Editing a nanobody against an AraC/XylS-type helix-turn-helix protein

Target, an HTH araC/xylS-type domain-containing protein from Betaproteobacteria, or possibly one domain of it: MAAQSGCTADHLSHVFARSTGEHLVAYINRLRLALAAQLLQDTSMAAKQVAWACGFASQSYFSRAFIQHHGMTPTAWRASRHTTRA

Starting binder, a 117-residue nanobody: QVQLAESGGGLVQPGGSLRLSCSASGGLDGISVMGWYRQAPGKQRELVASIRLLMLPGTNYADSVKGRFTISRDNVEKRVYLEMNNLKPEDTAVYYCNAIFRLRQYWGQGTQVTVSS

Predicted complex (target, then binder):
Amino acid sequence: MAAQSGCTADHLSHVFARSTGEHLVAYINRLRLALAAQLLQDTSMAAKQVAWACGFASQSYFSRAFIQHHGMTPTAWRASRHTTRA
Amino acid sequence: QVQLAESGGGLVQPGGSLRLSCSASGGLDGISVMGWYRQAPGKQRELVASIRLLMLPGTNYADSVKGRFTISRDNVEKRVYLEMNNLKPEDTAVYYCNAIFRLRQYWGQGTQVTVSS
């Protein structure tokens, strides 16, 4: 698809970054991490199942990205929501 | 925006079967994942089964329902089904349909399943 159009994924990501101030992959991952936080809050799904549902390649990558974005593990996030959401 | 409608719940004896159905406004186009969750009184909503509808197909089941429940899609009627066999009293709950569309989640109203003699 990209090869037939003469436009590579790197080129599309670069154009997106210039027009929005955010790299395309980073933008999509931010949305995935927001969805993951909602599923952790709304359900008792295991982190592996949340990663699967949100389109992450692995639980390990998901957990690291979640920590980087939300500042805590998925498990800690869920626990904090139960203690602060009366 | 996606509106979800569940049907097929009811009262059934232990060992019985039910089939739940979920439809989405506008059909299944663009929905990446659909699934069934259940919530018993005093408990959190738990995953029962989910199915990928877009790109990399696959299914995921809670351990407690493996071998008894089957999630499937019907492209003609544009629905997702949960076939529940060999039902047990611990399967009693409100069952909710969930859909992920454009990286946002949507929930149905829920349908009651009661397994009791």

The site is largely helical. Target Leu31, Leu35, Leu39 and Ala53 offer a hydrophobic surface to the binder's CDR3, the target loop from Thr43 to Met45 meets the binder's framework, and target Trp52 lies against CDR2. Numbering is sequential along each chain and follows no antibody scheme. Every complex here is a model, and every binding outcome is a prediction drawn from those models, with nothing measured.

Trial 1 is R52K in CDR2, where binder Arg52 rests against target Trp52. Here R52K sharply lowers predicted binding. The model finds no reliable placement for the variant. Lysine keeps the charge, so the loss may reflect arginine's flat guanidinium group, which suits an aromatic ring.

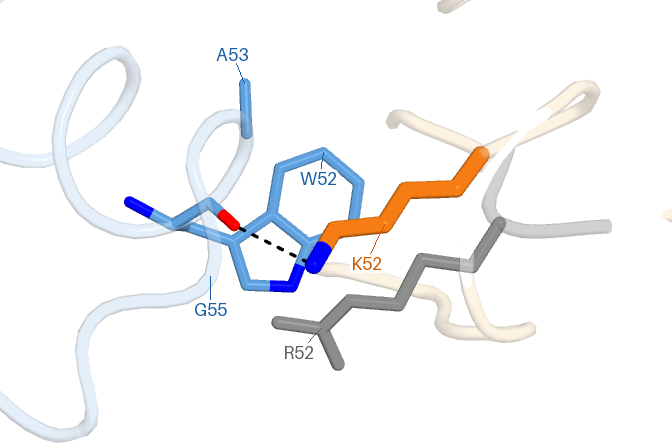
R52K near target Trp52, Ala53 and Gly55, with the old side chain gray, the new one orange and target residues blue. Here and below, any dashes link polar atoms that lie close in one sampled model; some don't hold up in repeat predictions, and the text doesn't count them.

Trial 2 pairs S50N in CDR2 with L103F in CDR3. Binder Ser50 only grazes target Trp52, and binder Leu103 lies on target Leu31 and Arg32. Swapping in both is predicted to make a stronger binder, which becomes the incumbent. Asn50 now sits against target Trp52, while Phe103 keeps the leucine's partners and adds target Ile28. Each larger side chain plausibly fills spare room, but this trial cannot divide the credit.

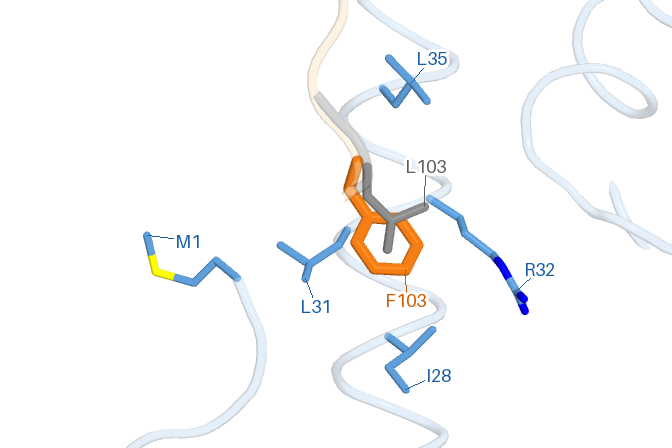
L103F with target Ile28, Leu31, Arg32 and Leu35.

Trial 3 combines G58W in CDR2 with I100L in CDR3. Binder Gly58 skims target Trp52, and binder Ile100 contacts target Leu35 and Ala53. The pair is likely a large setback. No dependable pose emerges, and the cause could be the added bulk at 58, the altered branching at 100, or both.

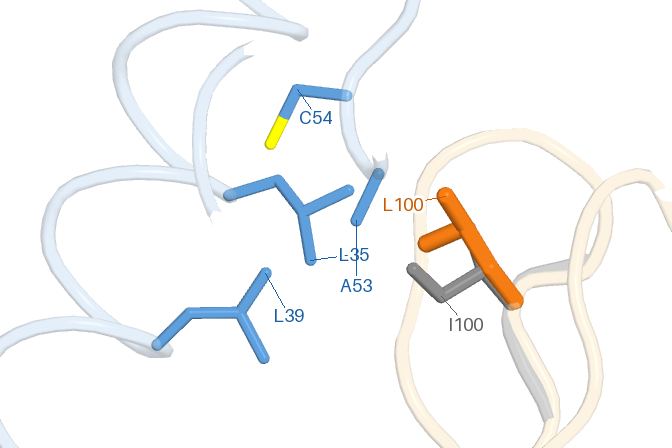
I100L laid onto the earlier design's pose, with target Leu35, Leu39 and Ala53.

Trial 4 is R102V, at a CDR3 arginine with no consistent target contact. Effect on affinity, R102V: essentially none expected. Valine finds no steady partner either, which suggests this side chain contributes little to the interface. The incumbent keeps Arg102.

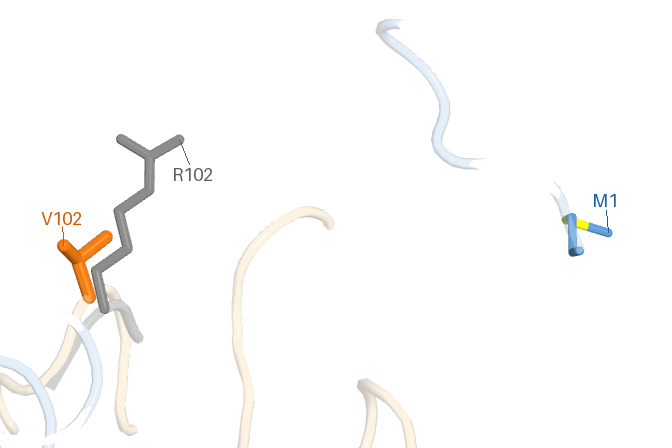
R102V with target Met1.

Trial 5 is R52W. In the incumbent, Arg52 both leans on target Trp52 and hydrogen-bonds to its backbone. Evaluated R52W: this binder is predicted to bind far more weakly than the incumbent. Its placement is uncertain. A rigid indole probably cannot reproduce the way arginine reaches both ring and backbone.

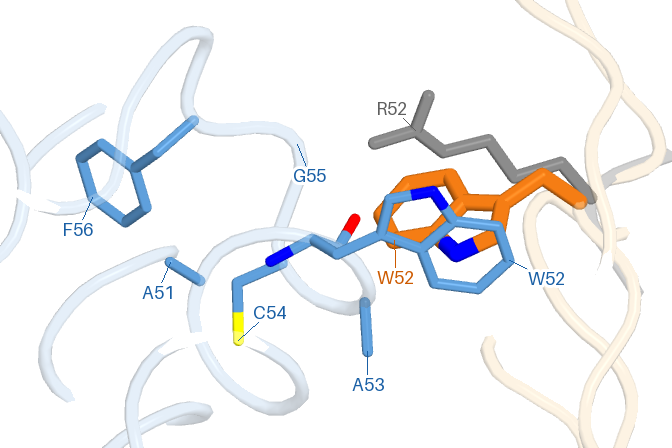
R52W laid onto the earlier design's pose, with target residues Ala51 through Phe56.

Trial 6 makes R52K and F103L together. Binder Arg52 holds the ring and backbone of target Trp52, and binder Phe103 covers target Ile28, Leu31 and Arg32. Here the pair keeps predicted binding about steady, and the incumbent stays. Lys52 touches target Trp52 without the hydrogen bond, and Leu103 gives up target Ile28. This variant differs from that of trial 1 only by binder Asn50, yet fares much better. Asn50 therefore appears valuable, at least alongside lysine, perhaps because it supplies another hold on target Trp52.

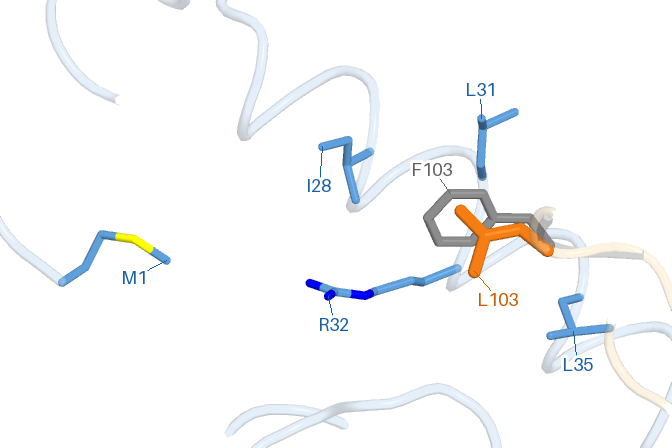
F103L with target Ile28, Leu31, Arg32 and Leu35.

Trial 7 is R52S, shortening the binder arginine that lies along target Trp52. Swapping in R52S is expected to leave a much weaker binder. The complex has no well-defined arrangement, and serine is probably too short to make either of the arginine's contacts.

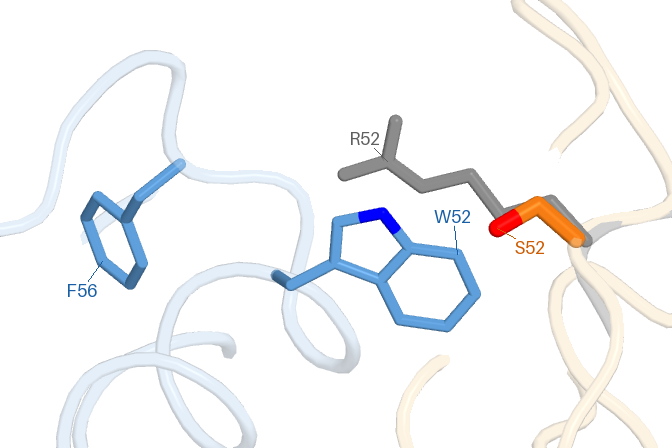
R52S laid onto the earlier design's pose, with target Trp52 and Phe56.

Trial 8 joins V33W in CDR1 with R104S in CDR3. Binder Val33 sits on target Ala53, while binder Arg104 just brushes target Leu35. The combination is likely a major setback. There is no trustworthy pose to inspect. Crowding by tryptophan is a reasonable guess, but losing the arginine may also matter.

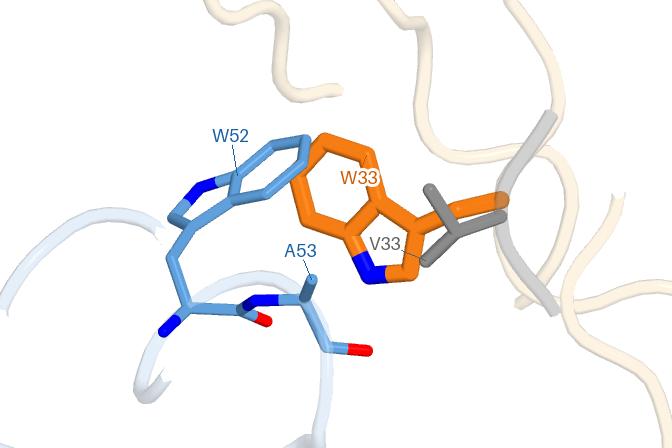
V33W laid onto the earlier design's pose, with target Trp52 and Ala53.

Trial 9 is I100R, at the binder isoleucine touching target Leu35 and Ala53. Predicted effect on affinity, I100R: strongly detrimental. The model cannot place the binder with confidence. Burying a long, charged side chain on this nonpolar patch would probably be costly.

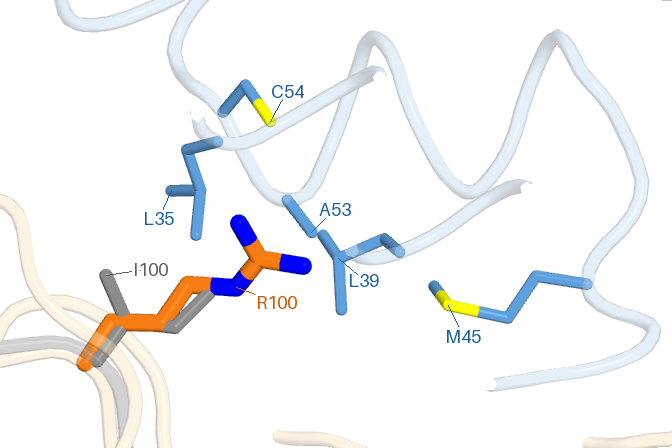
I100R laid onto the earlier design's pose, with target Leu35, Leu39, Met45 and Ala53.

Trial 10 is I100L alone, at the same contact with target Leu35 and Ala53. Evaluated I100L: this binder is computed to bind more weakly than the incumbent. The pose changes, and Leu100 meets target Leu39 and Met45 instead. Leucine matches isoleucine in size and is similarly nonpolar, so the position of the branch seems to matter. The larger loss in trial 3 suggests that G58W does additional harm there.

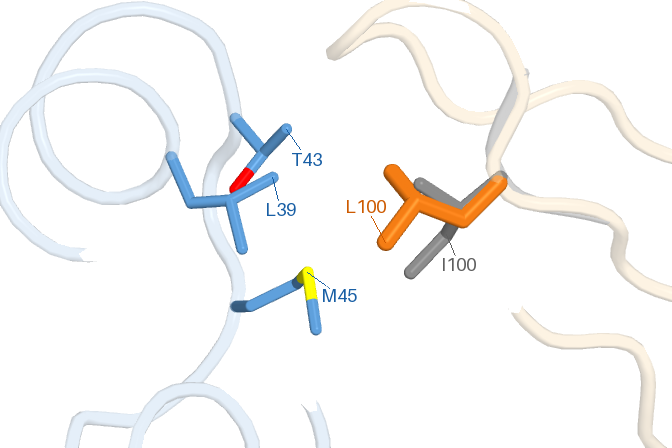
I100L with the old binder laid onto the new pose, beside target Leu39, Thr43 and Met45.

Trial 11 is T59K in CDR2, where binder Thr59 has only glancing contact with target Trp52. Here T59K greatly lowers predicted binding. No reliable pose results, and so faint a contact does not explain the loss. Threonine may help support the local shape of the binder.

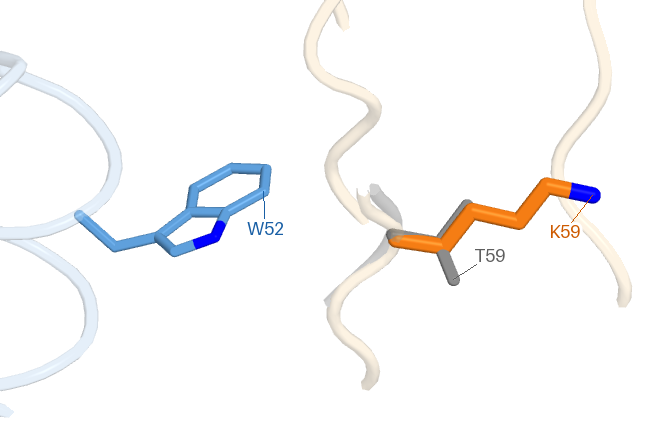
T59K laid onto the earlier design's pose, with target Trp52.

Trial 12 is G58R, at the binder glycine on the fringe of target Trp52. Swapping in G58R is predicted to leave an about equally good binder, so the incumbent stands. Arg58 also hardly reaches the ring, and elsewhere binder Gln44 loses its hydrogen bond to target His82. There seems to be room for a flexible side chain here, and that bond may be dispensable.

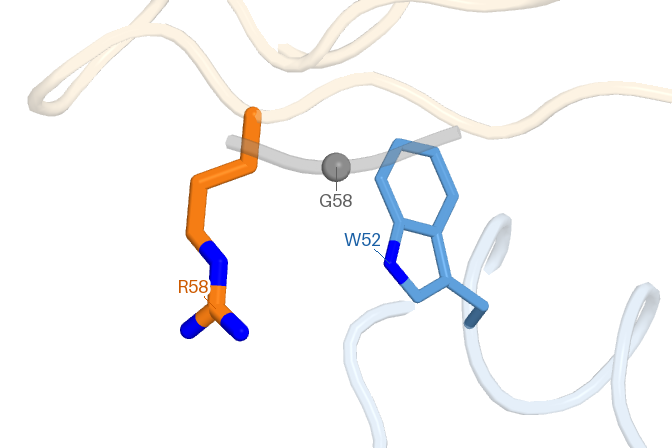
G58R with target Trp52.

Trial 13 is G58S, replacing the same glycine at the edge of target Trp52. G58S is likely an improvement, and it is carried forward. Ser58 itself remains a marginal contact, but binder Val33 now rests against target Trp52. Serine might favor a slightly different loop shape, although its own contacts do not account for the gain.

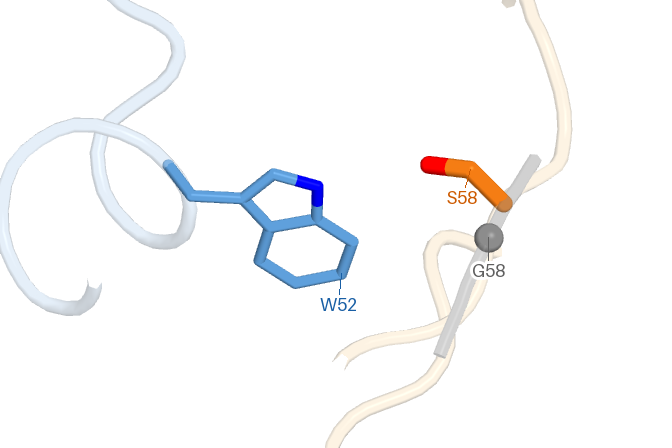
G58S with target Trp52.

Trial 14 is V33Y, at the CDR1 valine now touching target Trp52. Expected effect on affinity, V33Y: severely detrimental. The variant has no convincing pose. Both designs with a large aromatic at binder position 33 fare badly, which suggests a space suited to something compact.

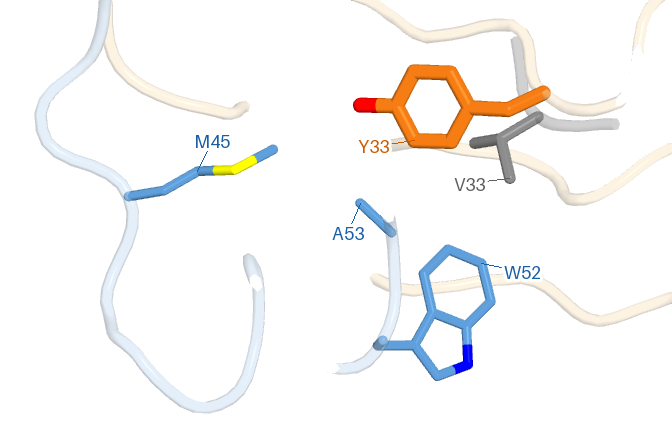
V33Y with target Met45, Trp52 and Ala53.

Trial 15 is N50W, where binder Asn50 lies against target Trp52. Evaluated N50W: this binder is predicted to bind much more weakly than the incumbent. The model settles on no reliable complex. The space that accepts a step from serine to asparagine probably cannot hold an indole.

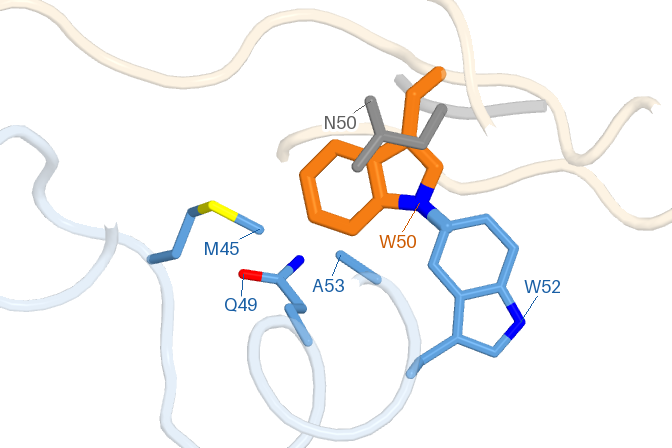
N50W with target Met45, Gln49, Trp52 and Ala53.

Trial 16 is R52L, at the binder arginine that contacts the ring and backbone of target Trp52. Here R52L lowers computed binding by a wide margin. The new contacts cannot be read with confidence. Leucine is shorter and its side chain cannot hydrogen-bond, so hydrophobicity alone appears insufficient at this position.

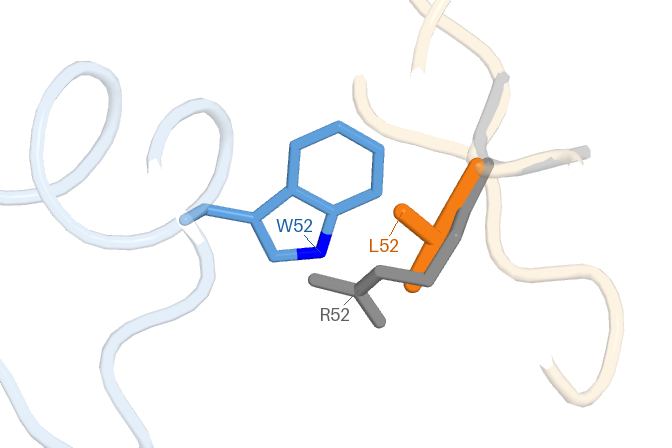
R52L laid onto the earlier design's pose, with target Trp52.

Trial 17 is Q105L in CDR3. Binder Gln105 touches target Leu35 and hydrogen-bonds to target Asp42. Swapping in Q105L is expected to give a stronger binder, and it becomes the incumbent. Leu105 lies along target Leu35, Gln38 and Leu39. The bond to Asp42 is gone, and target Trp52 loses both its contact with binder Val33 and its backbone bond to binder Arg52. A better nonpolar fit on the helix plausibly outweighs these losses, since exposed hydrogen bonds compete with water and often add little.

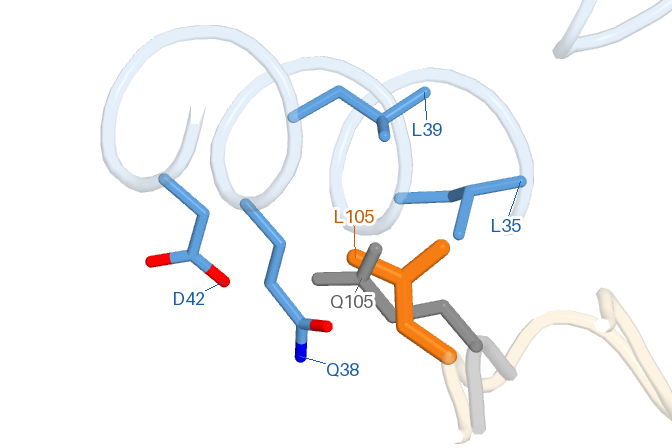
Q105L with target Leu35, Gln38, Leu39 and Asp42.

Trial 18 is S58G, restoring glycine where binder Ser58 grazes target Trp52. S58G is likely a wash, and the incumbent keeps serine. Gly58 is just as peripheral, while binder Arg52 regains its hydrogen bond to the backbone of target Trp52. The benefit of serine in trial 13 seems to depend on context, as it is no longer evident with binder Leu105 present.

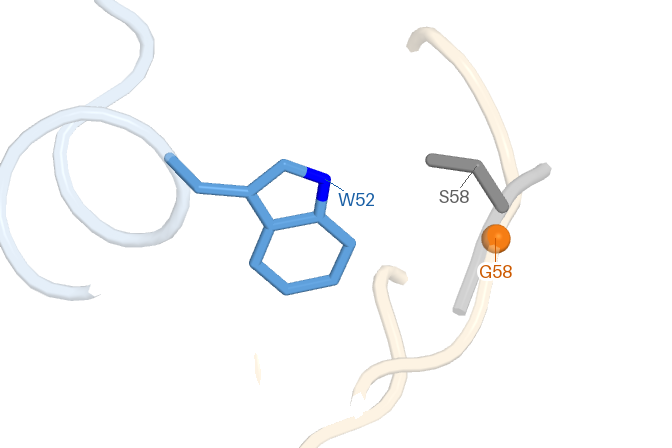
S58G with target Trp52.

The best design overall comes from trial 17 and carries S50N, G58S, L103F and Q105L. It is predicted to bind far better than the start, with moderate confidence in the modelled interface.

Final sequence: QVQLAESGGGLVQPGGSLRLSCSASGGLDGISVMGWYRQAPGKQRELVANIRLLMLPSTNYADSVKGRFTISRDNVEKRVYLEMNNLKPEDTAVYYCNAIFRFRLYWGQGTQVTVSS

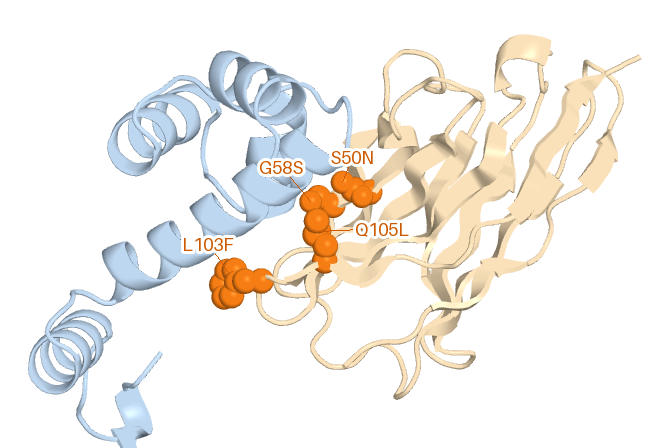
The whole final complex, with the target pale blue, the binder pale orange and the side chains that differ from the start as orange spheres.

The predictions favor a binder that covers the target's helical surface with well-fitted hydrophobic side chains from CDR3. Binder Ile100 sits on target Leu35 and Ala53, and binder Leu105 spans target Leu35, Gln38 and Leu39. Binder Phe103 reaches target Ile28, Leu31 and Arg32, though its individual benefit is not established. Around target Trp52, the preference is for a compact residue at binder position 33, a modest polar one such as asparagine at 50, and a long, positively charged one at 52. Arginine is the safest choice there, with lysine tolerated only in a design that also has Asn50.

The binder's framework, unedited throughout, supplies the rest of the modelled interface. Its Tyr37, Gln44, Arg45, Leu47 and Trp107 gather around the target loop from Thr43 to Met45, and its Asn60 adds a contact with target Trp52.

The predictions disfavor large aromatics at binder positions 33, 50 and 52, and probably 58. They also disfavor serine or leucine at 52, arginine or even leucine at 100, and lysine at 59. Binder position 102 accepts valine, and 58 accepts glycine, serine or arginine, so these look like the places with the most freedom.